# Designing a minibinder against the ribonuclease P protein

The target is the protein component of ribonuclease P from Betaproteobacteria.

Target sequence: MAVAGVDLGFRSEHRLRKTDEFSSVFAFRKTLRGKHFNLLHRPNSAATARIGLVIAKKFVRSAVNRNLIRRIVRESFRLSRSKLPQSDIVVRVSVRMDTPDRHVLRAEIDELFARLT

Starting binder: QNNFSPEEARERTEEFMEELLRIMKDNYGDGDREEVKAEAAYAFEEKPGKPSPELHRAFLKALEENLAAEEEQLEEIVARGKEEFLEYFRSQ

The predicted pose of the binder on its target:
């Protein structure tokens, strides 16, 4: 449910989808580093922040755990989106995680998004 | 930035193509299509000695088109891309 003047939903227009969009973010070389995630980012000309994820199997073997991480990151992004700059953002898992801790990962991604604002 | 010896260029091309093959095989049949594209783009942009931006975009577009290909075709797709990269470096 949207609060007046703030859209807290997650829609397809908030997702990076094309290969050249991802390449453009990576080539820009701006990175905020966390313990488990790196947040790569580049200003865009769209009306809103947009997000993509990289969760390689070599870091997170379990599909259940990859889906958990996707949900954590997307929920944090959804709640942060109105405060984020107009940027394309890629969240990349950067270390192996055999047993992801939901609370630790959520606190980390919330902090990374806050550093971007 | 394009001052690689022929041996260095060949080694980087092989390393790059091996990483792309690994990404494709790791994600065949169960990878999120956008995430596979993002991982491949990251691998390319991370490594030095990559080819021109035009060749890079053409390769990633071909990879996109072949993500729906049968698993048995993936080796051939990567081998063809490897030959294109090697030909590019030989023409420098």
């Amino acid at each position: 449910m949207a609060v007046a003047g703030v859209d807290l939903g997650f829609r397809s227009e908030h997702r990076l989808r094309k290969t050249d969009e991802f390449s453009s973010v990576f080539a820009f070389r701006k990175t905020l580093r966390g313990k488990h995630f790196n947040l790569l980012h580049r200003p865009n000309s769209a009306a809103t922040a947009r997000i993509g994820l990289v969760i390689a199997k070599k870091f997170v073997r379990s599909a259940v755990n990859r889906n958990l991480i996707r949900r954590i990151v997307r929920e944090s992004f959804r709640l942060s989106r109105s405060k984020l700059p107009q940027s394309d953002i890629v969240v990349r898992v950067s270390v192996r995680m055999d047993t992801p801790d939901r609370h630790v990962l959520r606190a980390e991604i919330d902090e990374l998004f806050a550093r971007l604002t | 930035q394009n001052n690689f010896s022929p041996e260095e260029a060949r080694e980087r091309t092989e390393e790059f193509m091996e990483e792309l093959l690994r990404i494709m095989k790791d994600n065949y049949g169960d990878g999120d299509r956008e995430e596979v594209k993002a991982e491949a783009a990251y691998a390319f942009e991370e490594k030095p000695g990559k080819p021109s931006p035009e060749l890079h975009r053409a390769f990633l577009k071909a990879l996109e088109e072949n993500l729906a290909a049968e698993e048995e075709q993936l080796e051939e797709i990567v081998a063809r891309g490897k030959e294109e990269f090697l030909e590019y470096f030989r023409s420098q």

All structures and binding effects described here are computed, and only experiments could confirm them.

## The central face of helix 2

The first mutant carries A38G. In the starting design, A38 on the binder's helix 2 rests against the target's F22. Computed binding goes up sharply, and the mutant becomes the baseline. G38 only grazes the target's F22, F26 and V54. Glycine usually destabilizes a helix, so the gain suggests that space is tight here and that losing a methyl group lets the helix settle against the target.

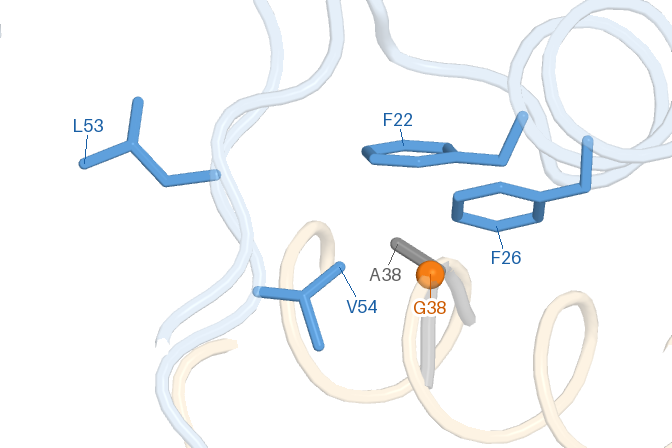
A38G beside the target's F22, F26, L53 and V54, with the old side chain in gray, the new one in orange and target residues in blue. Each close-up shows one of several predicted models, with close polar atoms joined by dashes; the discussion ignores those that don't recur across predictions.

E39M/E45A replaces two glutamates on the same helix. E39 touches the target's A56, while E45 lies against its S23, F26 and A27 and makes a backbone hydrogen bond with its R29. The mutant scores far below the baseline, and no reliable complex is predicted. Losing two negative charges may be costly opposite such a basic target, and alanine has little reach.

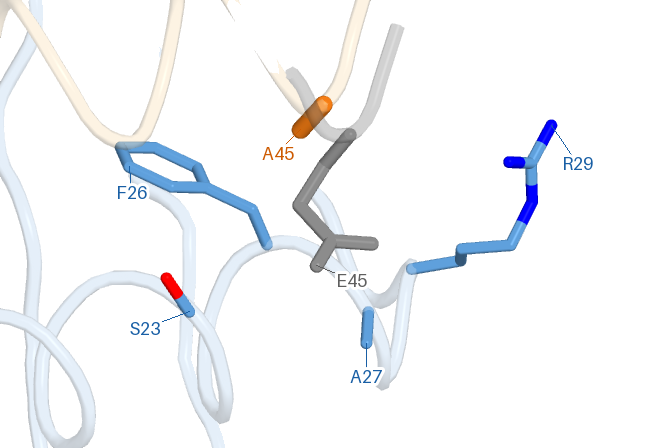
E45A near the target's S23, F26, A27 and R29.

K37R/E45I changes E45 again, together with K37, which hydrogen-bonds to the backbone of the target's R17 and leans on its T19. Computed binding is essentially unchanged, so the baseline stays. R37 contacts the target's K18 and T19, and I45 its F26. Arginine preserves a long, positive side chain, and isoleucine's nonpolar surface against the ring may offset the lost hydrogen bonds.

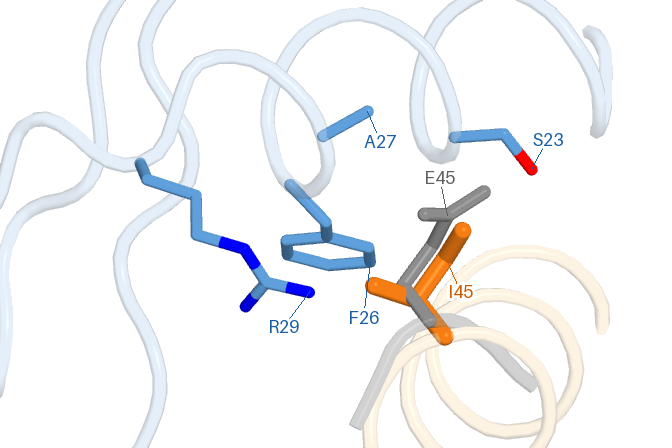
E45I with the target's S23, F26, A27 and R29.

K37S/E46Q shortens the lysine that reaches the target's R17 and T19, and neutralizes E46, which forms a salt bridge with the target's R29. This mutant is expected to be a much weaker binder and has no dependable bound position. Serine is probably too short to stand in for lysine, and glutamine cannot form a salt bridge. Either loss could be responsible.

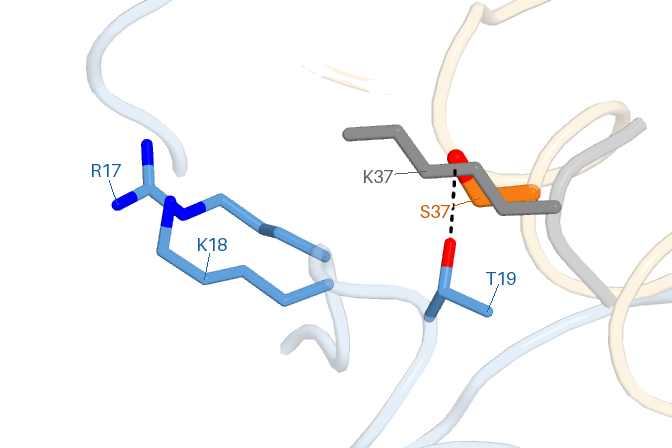
K37S next to the target's R17, K18 and T19.

## The loop before helix 2 and the arginine contacts

D32I alters a binder loop residue that only brushes the target's R70. Computed binding goes down steeply, and the binder's placement becomes uncertain. So light a contact does not explain the drop. The aspartate may shape the loop leading into helix 2, or attract the target's positive surface from a distance.

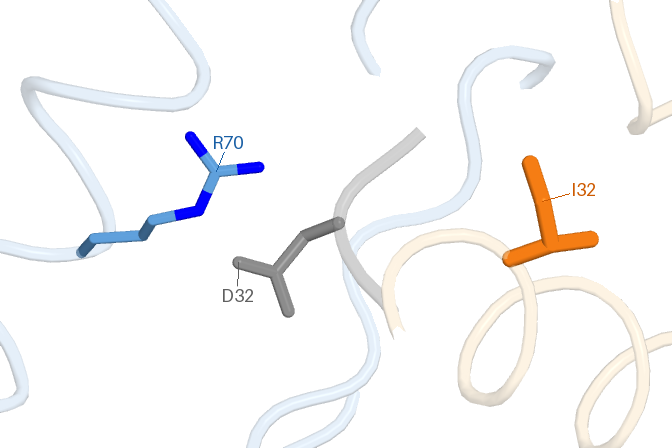
D32I near the target's R70, with the mutant overlaid on the baseline's pose.

In E34N/Y42D, the binder gives up a glutamate lying along the target's R17 and a tyrosine set against its F26 and R92. The mutant is predicted to bind far more weakly, with no convincing arrangement of the two proteins. Asparagine lacks the charge that complements arginine, and aspartate cannot replace a broad aromatic face, so both edits are plausible causes.

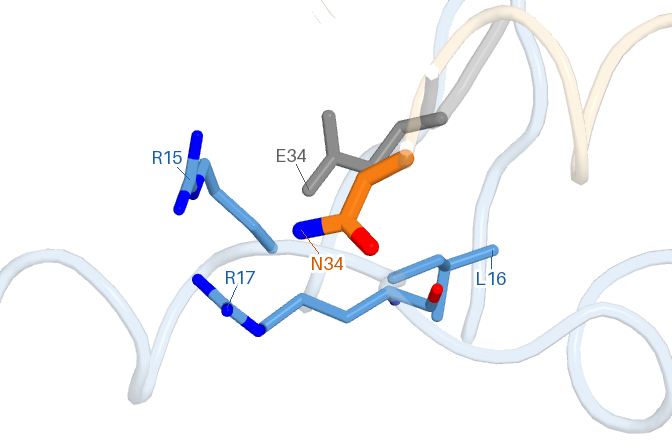
E34N beside the target's R15, L16 and R17, with the mutant superimposed on the baseline's pose.

D26N/E39R edits D26 on helix 1, which grazes the target's K57, and E39, which touches its A56. It scores well below the baseline and yields no trustworthy complex. One negative charge is removed and another reversed, which probably works against binding beside the target's lysines and arginines.

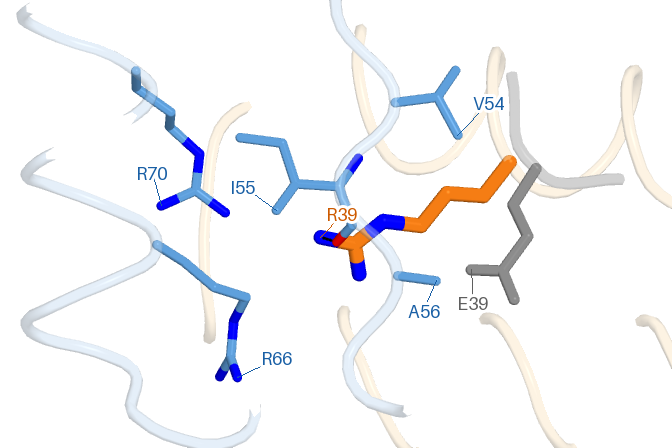
E39R among the target's V54, I55, A56, R66 and R70.

E35V/A41Y changes two residues that make close contact. E35 lies against the target's L53 and R70, forming a salt bridge with the latter, and A41 nestles among the target's F22, S23 and F26. Computed binding falls a long way, and the binding mode is unresolved. Valine gives up the ion pair, while tyrosine may be too large for a space that alanine already fills.

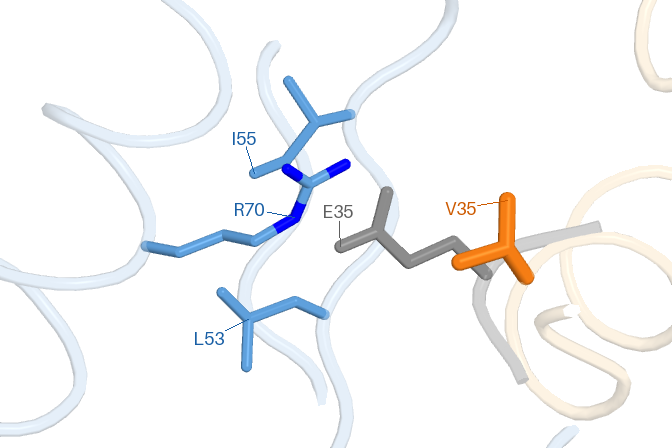
E35V by the target's L53, I55 and R70, with the mutant placed on the baseline's pose.

E34G/K37E replaces both binder residues that meet the target's R17: E34 rests against it, and K37 bonds to its backbone while touching the target's T19. The mutant is expected to be a far weaker binder, and its position cannot be assigned with confidence. Net charge hardly changes, which suggests that the placement of groups matters. Glutamate cannot donate lysine's hydrogen bond, and a second glycine may loosen the helix.

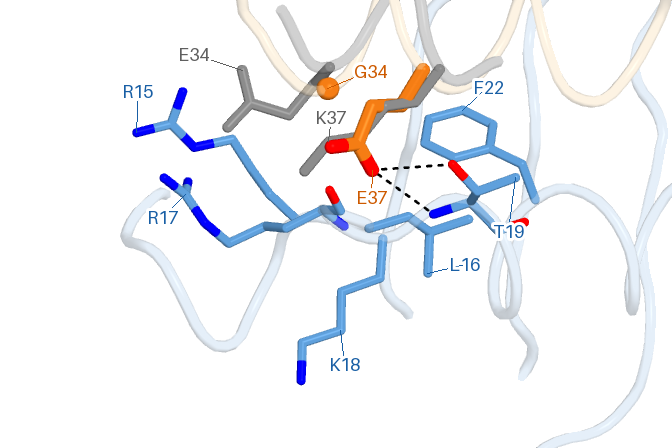
K37E and E34G facing the target's R15 to T19 segment and F22.

## The lysine loop and the aromatic patch

D30H/Y42F edits D30, a loop residue in a salt bridge with the target's K57, and Y42, which contacts the target's F26 and R92. Computed binding goes down by a wide margin. F42 keeps both contacts, but H30 makes no lasting one. Elsewhere, the binder's E19 pairs with the target's K58 and its D26 settles against the target's K57. The lost D30 salt bridge is the likelier cause, although a role for the tyrosine hydroxyl cannot be excluded.

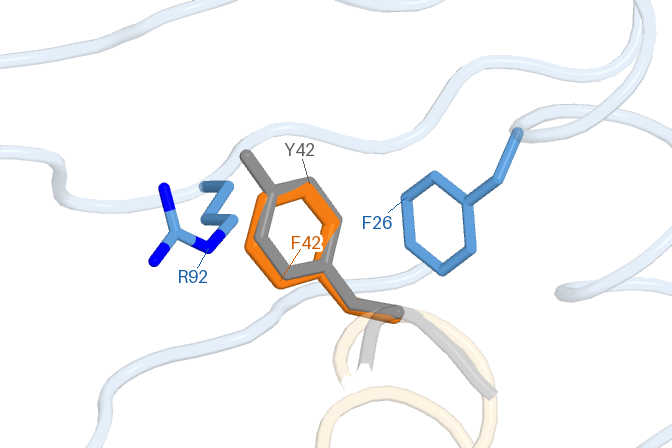
Y42F against the target's F26 and R92.

D30N/E45Q turns two acids into their amides. D30 pairs with the target's K57, and E45 spans its S23, F26, A27 and R29. The mutant scores far below the baseline, without a reliable docked structure. Since the shapes are nearly preserved, the result points to charge at one or both positions.

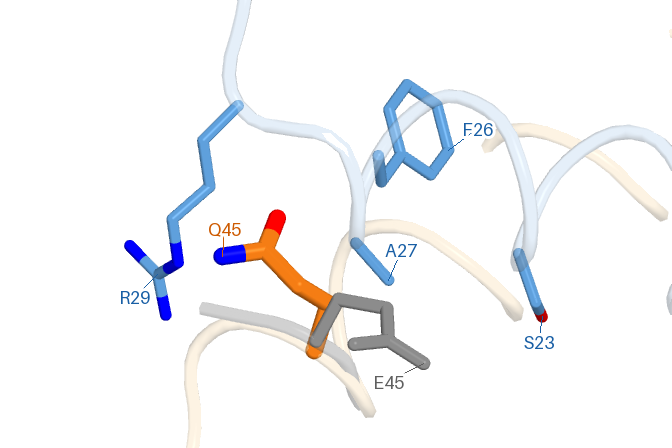
E45Q near the target's S23, F26, A27 and R29.

E35D/Y42H shortens the acid that meets the target's L53 and R70 and shrinks the ring beside its F26 and R92. The mutant is predicted to bind much more weakly. D35 keeps the R70 salt bridge but trades L53 for the target's I55, hydrogen-bonding to its backbone, and H42 keeps both of tyrosine's partners. The binder's N27, D30 and D32 gain contacts with the target's K57, R66 and R70, respectively. These contacts do not account for the decline, though the shorter acid or the smaller, more polar ring may fit less well.

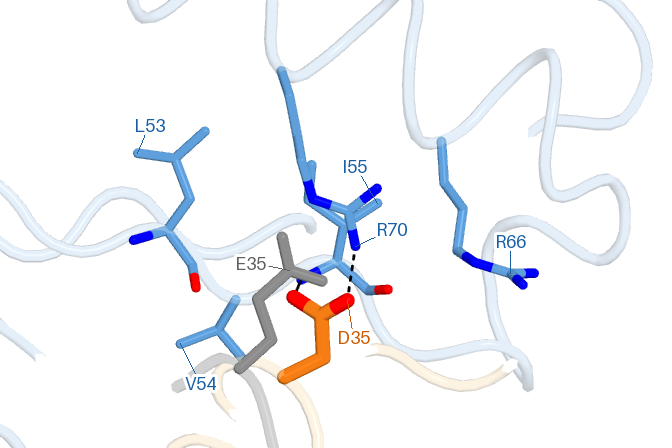
E35D with the target's L53, V54, I55, R66 and R70.

G38A/E45I restores alanine where glycine skims the target's F22, F26 and V54, and replaces the glutamate beside its S23, F26, A27 and R29. Computed binding drops sharply, leaving no credible complex. E45I appeared tolerated alongside K37R, and the first mutant isolated the advantage of glycine, so the returning methyl group is the likely cause.

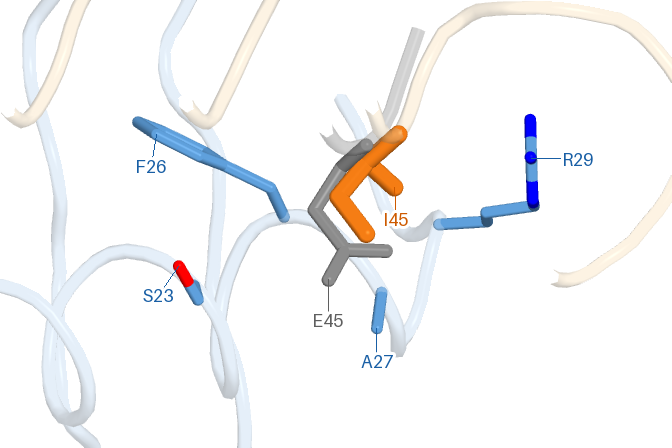
E45I beside the target's S23, F26, A27 and R29.

D30Q/E64A removes the acid paired with the target's K57 and a helix 3 glutamate that just reaches the target's T19. The mutant is expected to be a much weaker binder, with no well-defined placement. Histidine, asparagine and glutamine at position 30 have now all accompanied large losses. Each came with a second edit, but together they suggest that the negative charge matters.

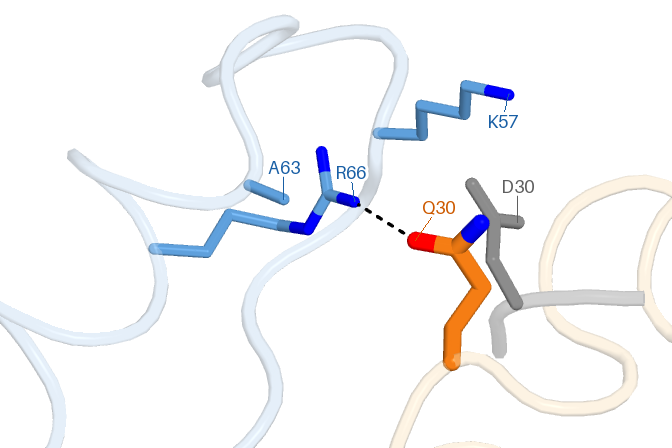
D30Q near the target's K57, A63 and R66.

D26N/E35R neutralizes the aspartate grazing the target's K57 and reverses the charge of the glutamate against its L53 and R70. It scores far below the baseline, and how it would dock is unclear. An arginine facing the target's R70 would turn attraction into repulsion, though D26N may also contribute.

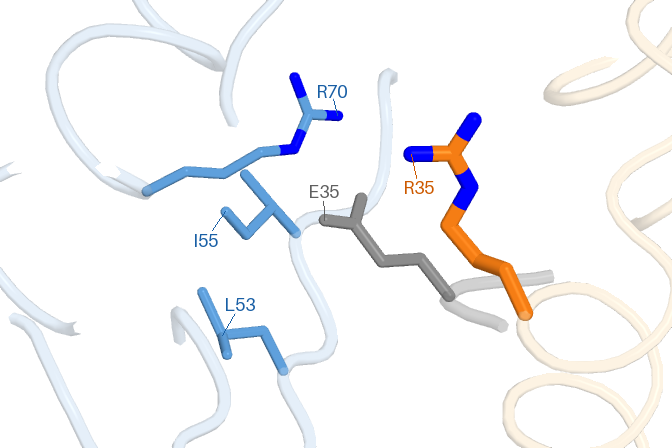
E35R by the target's L53, I55 and R70, with the mutant laid over the baseline's pose.

## The margins of the interface

R33E/N66L changes R33 on helix 2 and N66 on helix 3, neither of which keeps steady contact with the target. The mutant is predicted to bind more tightly and becomes the baseline. The new side chains also stay clear of the target, but the binder's F59 now rests on the target's T19. The effect is presumably indirect: E33 makes the binder more negative, and L66 may steady helix 3. Their contributions cannot be separated.

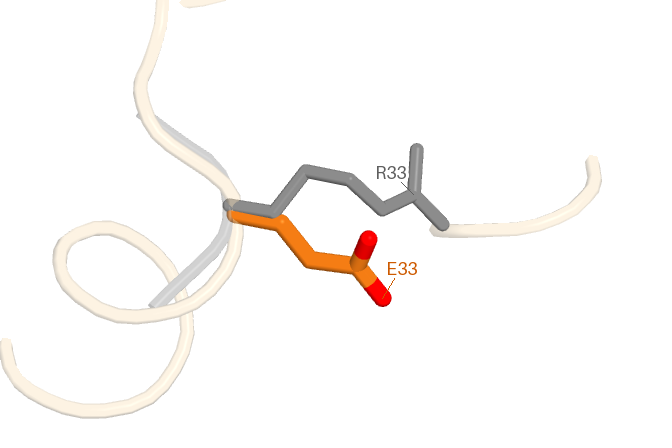
R33E, with no target residue close enough to be drawn.

D26E/E34D lengthens one acid and shortens another. D26 lightly touches the target's K57, while E34 now forms a salt bridge with the target's R15 and lies along its R17. The mutant scores about level with the baseline and is not kept. E26 rests against the target's K57, makes a backbone hydrogen bond with it and pairs with the target's R61. D34 moves its salt bridge to R17. Both charges survive, and these flexible basic partners seem able to accommodate either length.

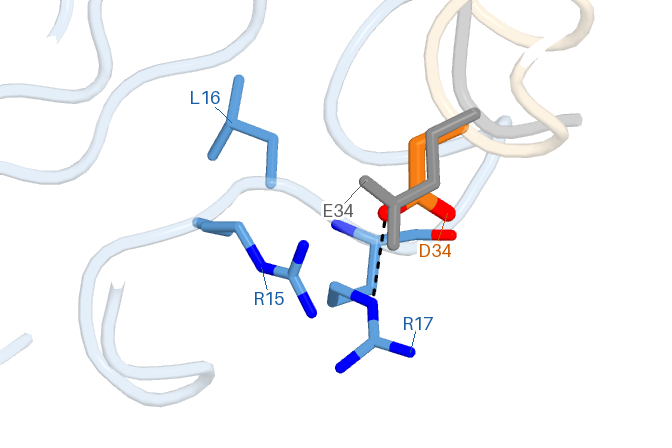
E34D next to the target's R15, L16 and R17.

E45I/G49P edits E45, which in this baseline touches the target's S23 and F26 and makes a backbone hydrogen bond with its R29, and G49, a loop residue with no regular target contact. Computed binding goes up, and both edits are kept. I45 covers the target's S23, F26 and A27. P49 stays off the target, while the binder's H56 gains contact with the target's D20. Isoleucine suits this largely nonpolar patch, and proline may stiffen the loop between helices 2 and 3. Because E45I brought no gain in its earlier pairings, it cannot be credited alone.

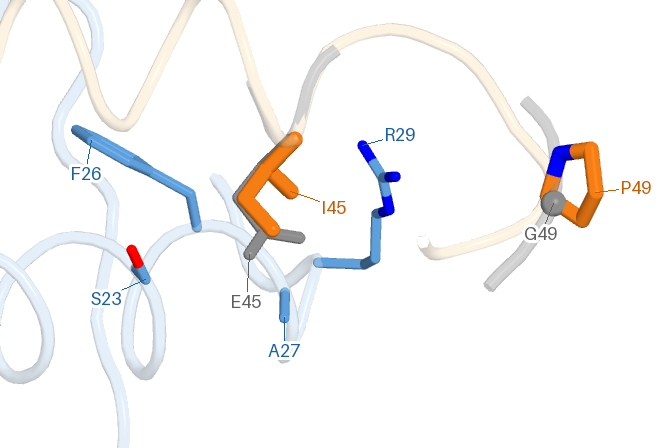
E45I and G49P, shown with the target's S23, F26, A27 and R29.

## What this target wants from a binder

The best design carries R33E/A38G/E45I/G49P/N66L. It is expected to be a much stronger binder than the starting design, and its interface is predicted with confidence.

Final binder: QNNFSPEEARERTEEFMEELLRIMKDNYGDGDEEEVKGEAAYAFIEKPPKPSPELHRAFLKALEELLAAEEEQLEEIVARGKEEFLEYFRSQ

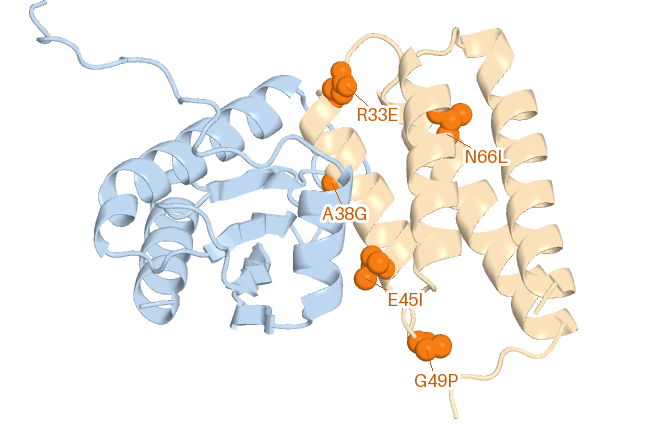
The whole final complex, with the target in pale blue, the binder in pale orange and side chains that differ from the start as orange spheres.

The predictions favor a helix that lies close against the target's F22 and F26. On the binder, that means glycine at 38, a small residue at 41, a large aromatic ring at 42 and, at least alongside P49, isoleucine at 45. A long basic side chain at 37 reaches the target's R17 to T19 segment, and F59, L60 and L63 of helix 3 gather around the target's T19.

Around this center, the predictions favor acids facing the target's basic residues: binder D30 with target K57, E34 with R15 and R17, E35 with R70, and E19 with K58. Length appears negotiable at binder positions 26 and 34, whereas E35 and E39 are best left as glutamates and D32 as aspartate.

The predictions argue against adding bulk at 38 or 41, shortening the side chain at 37, and neutralizing or reversing these acids. The evidence is firmest for positions 32 and 38, which were edited alone. Most of the rest is inferred from paired edits or from the modelled contacts.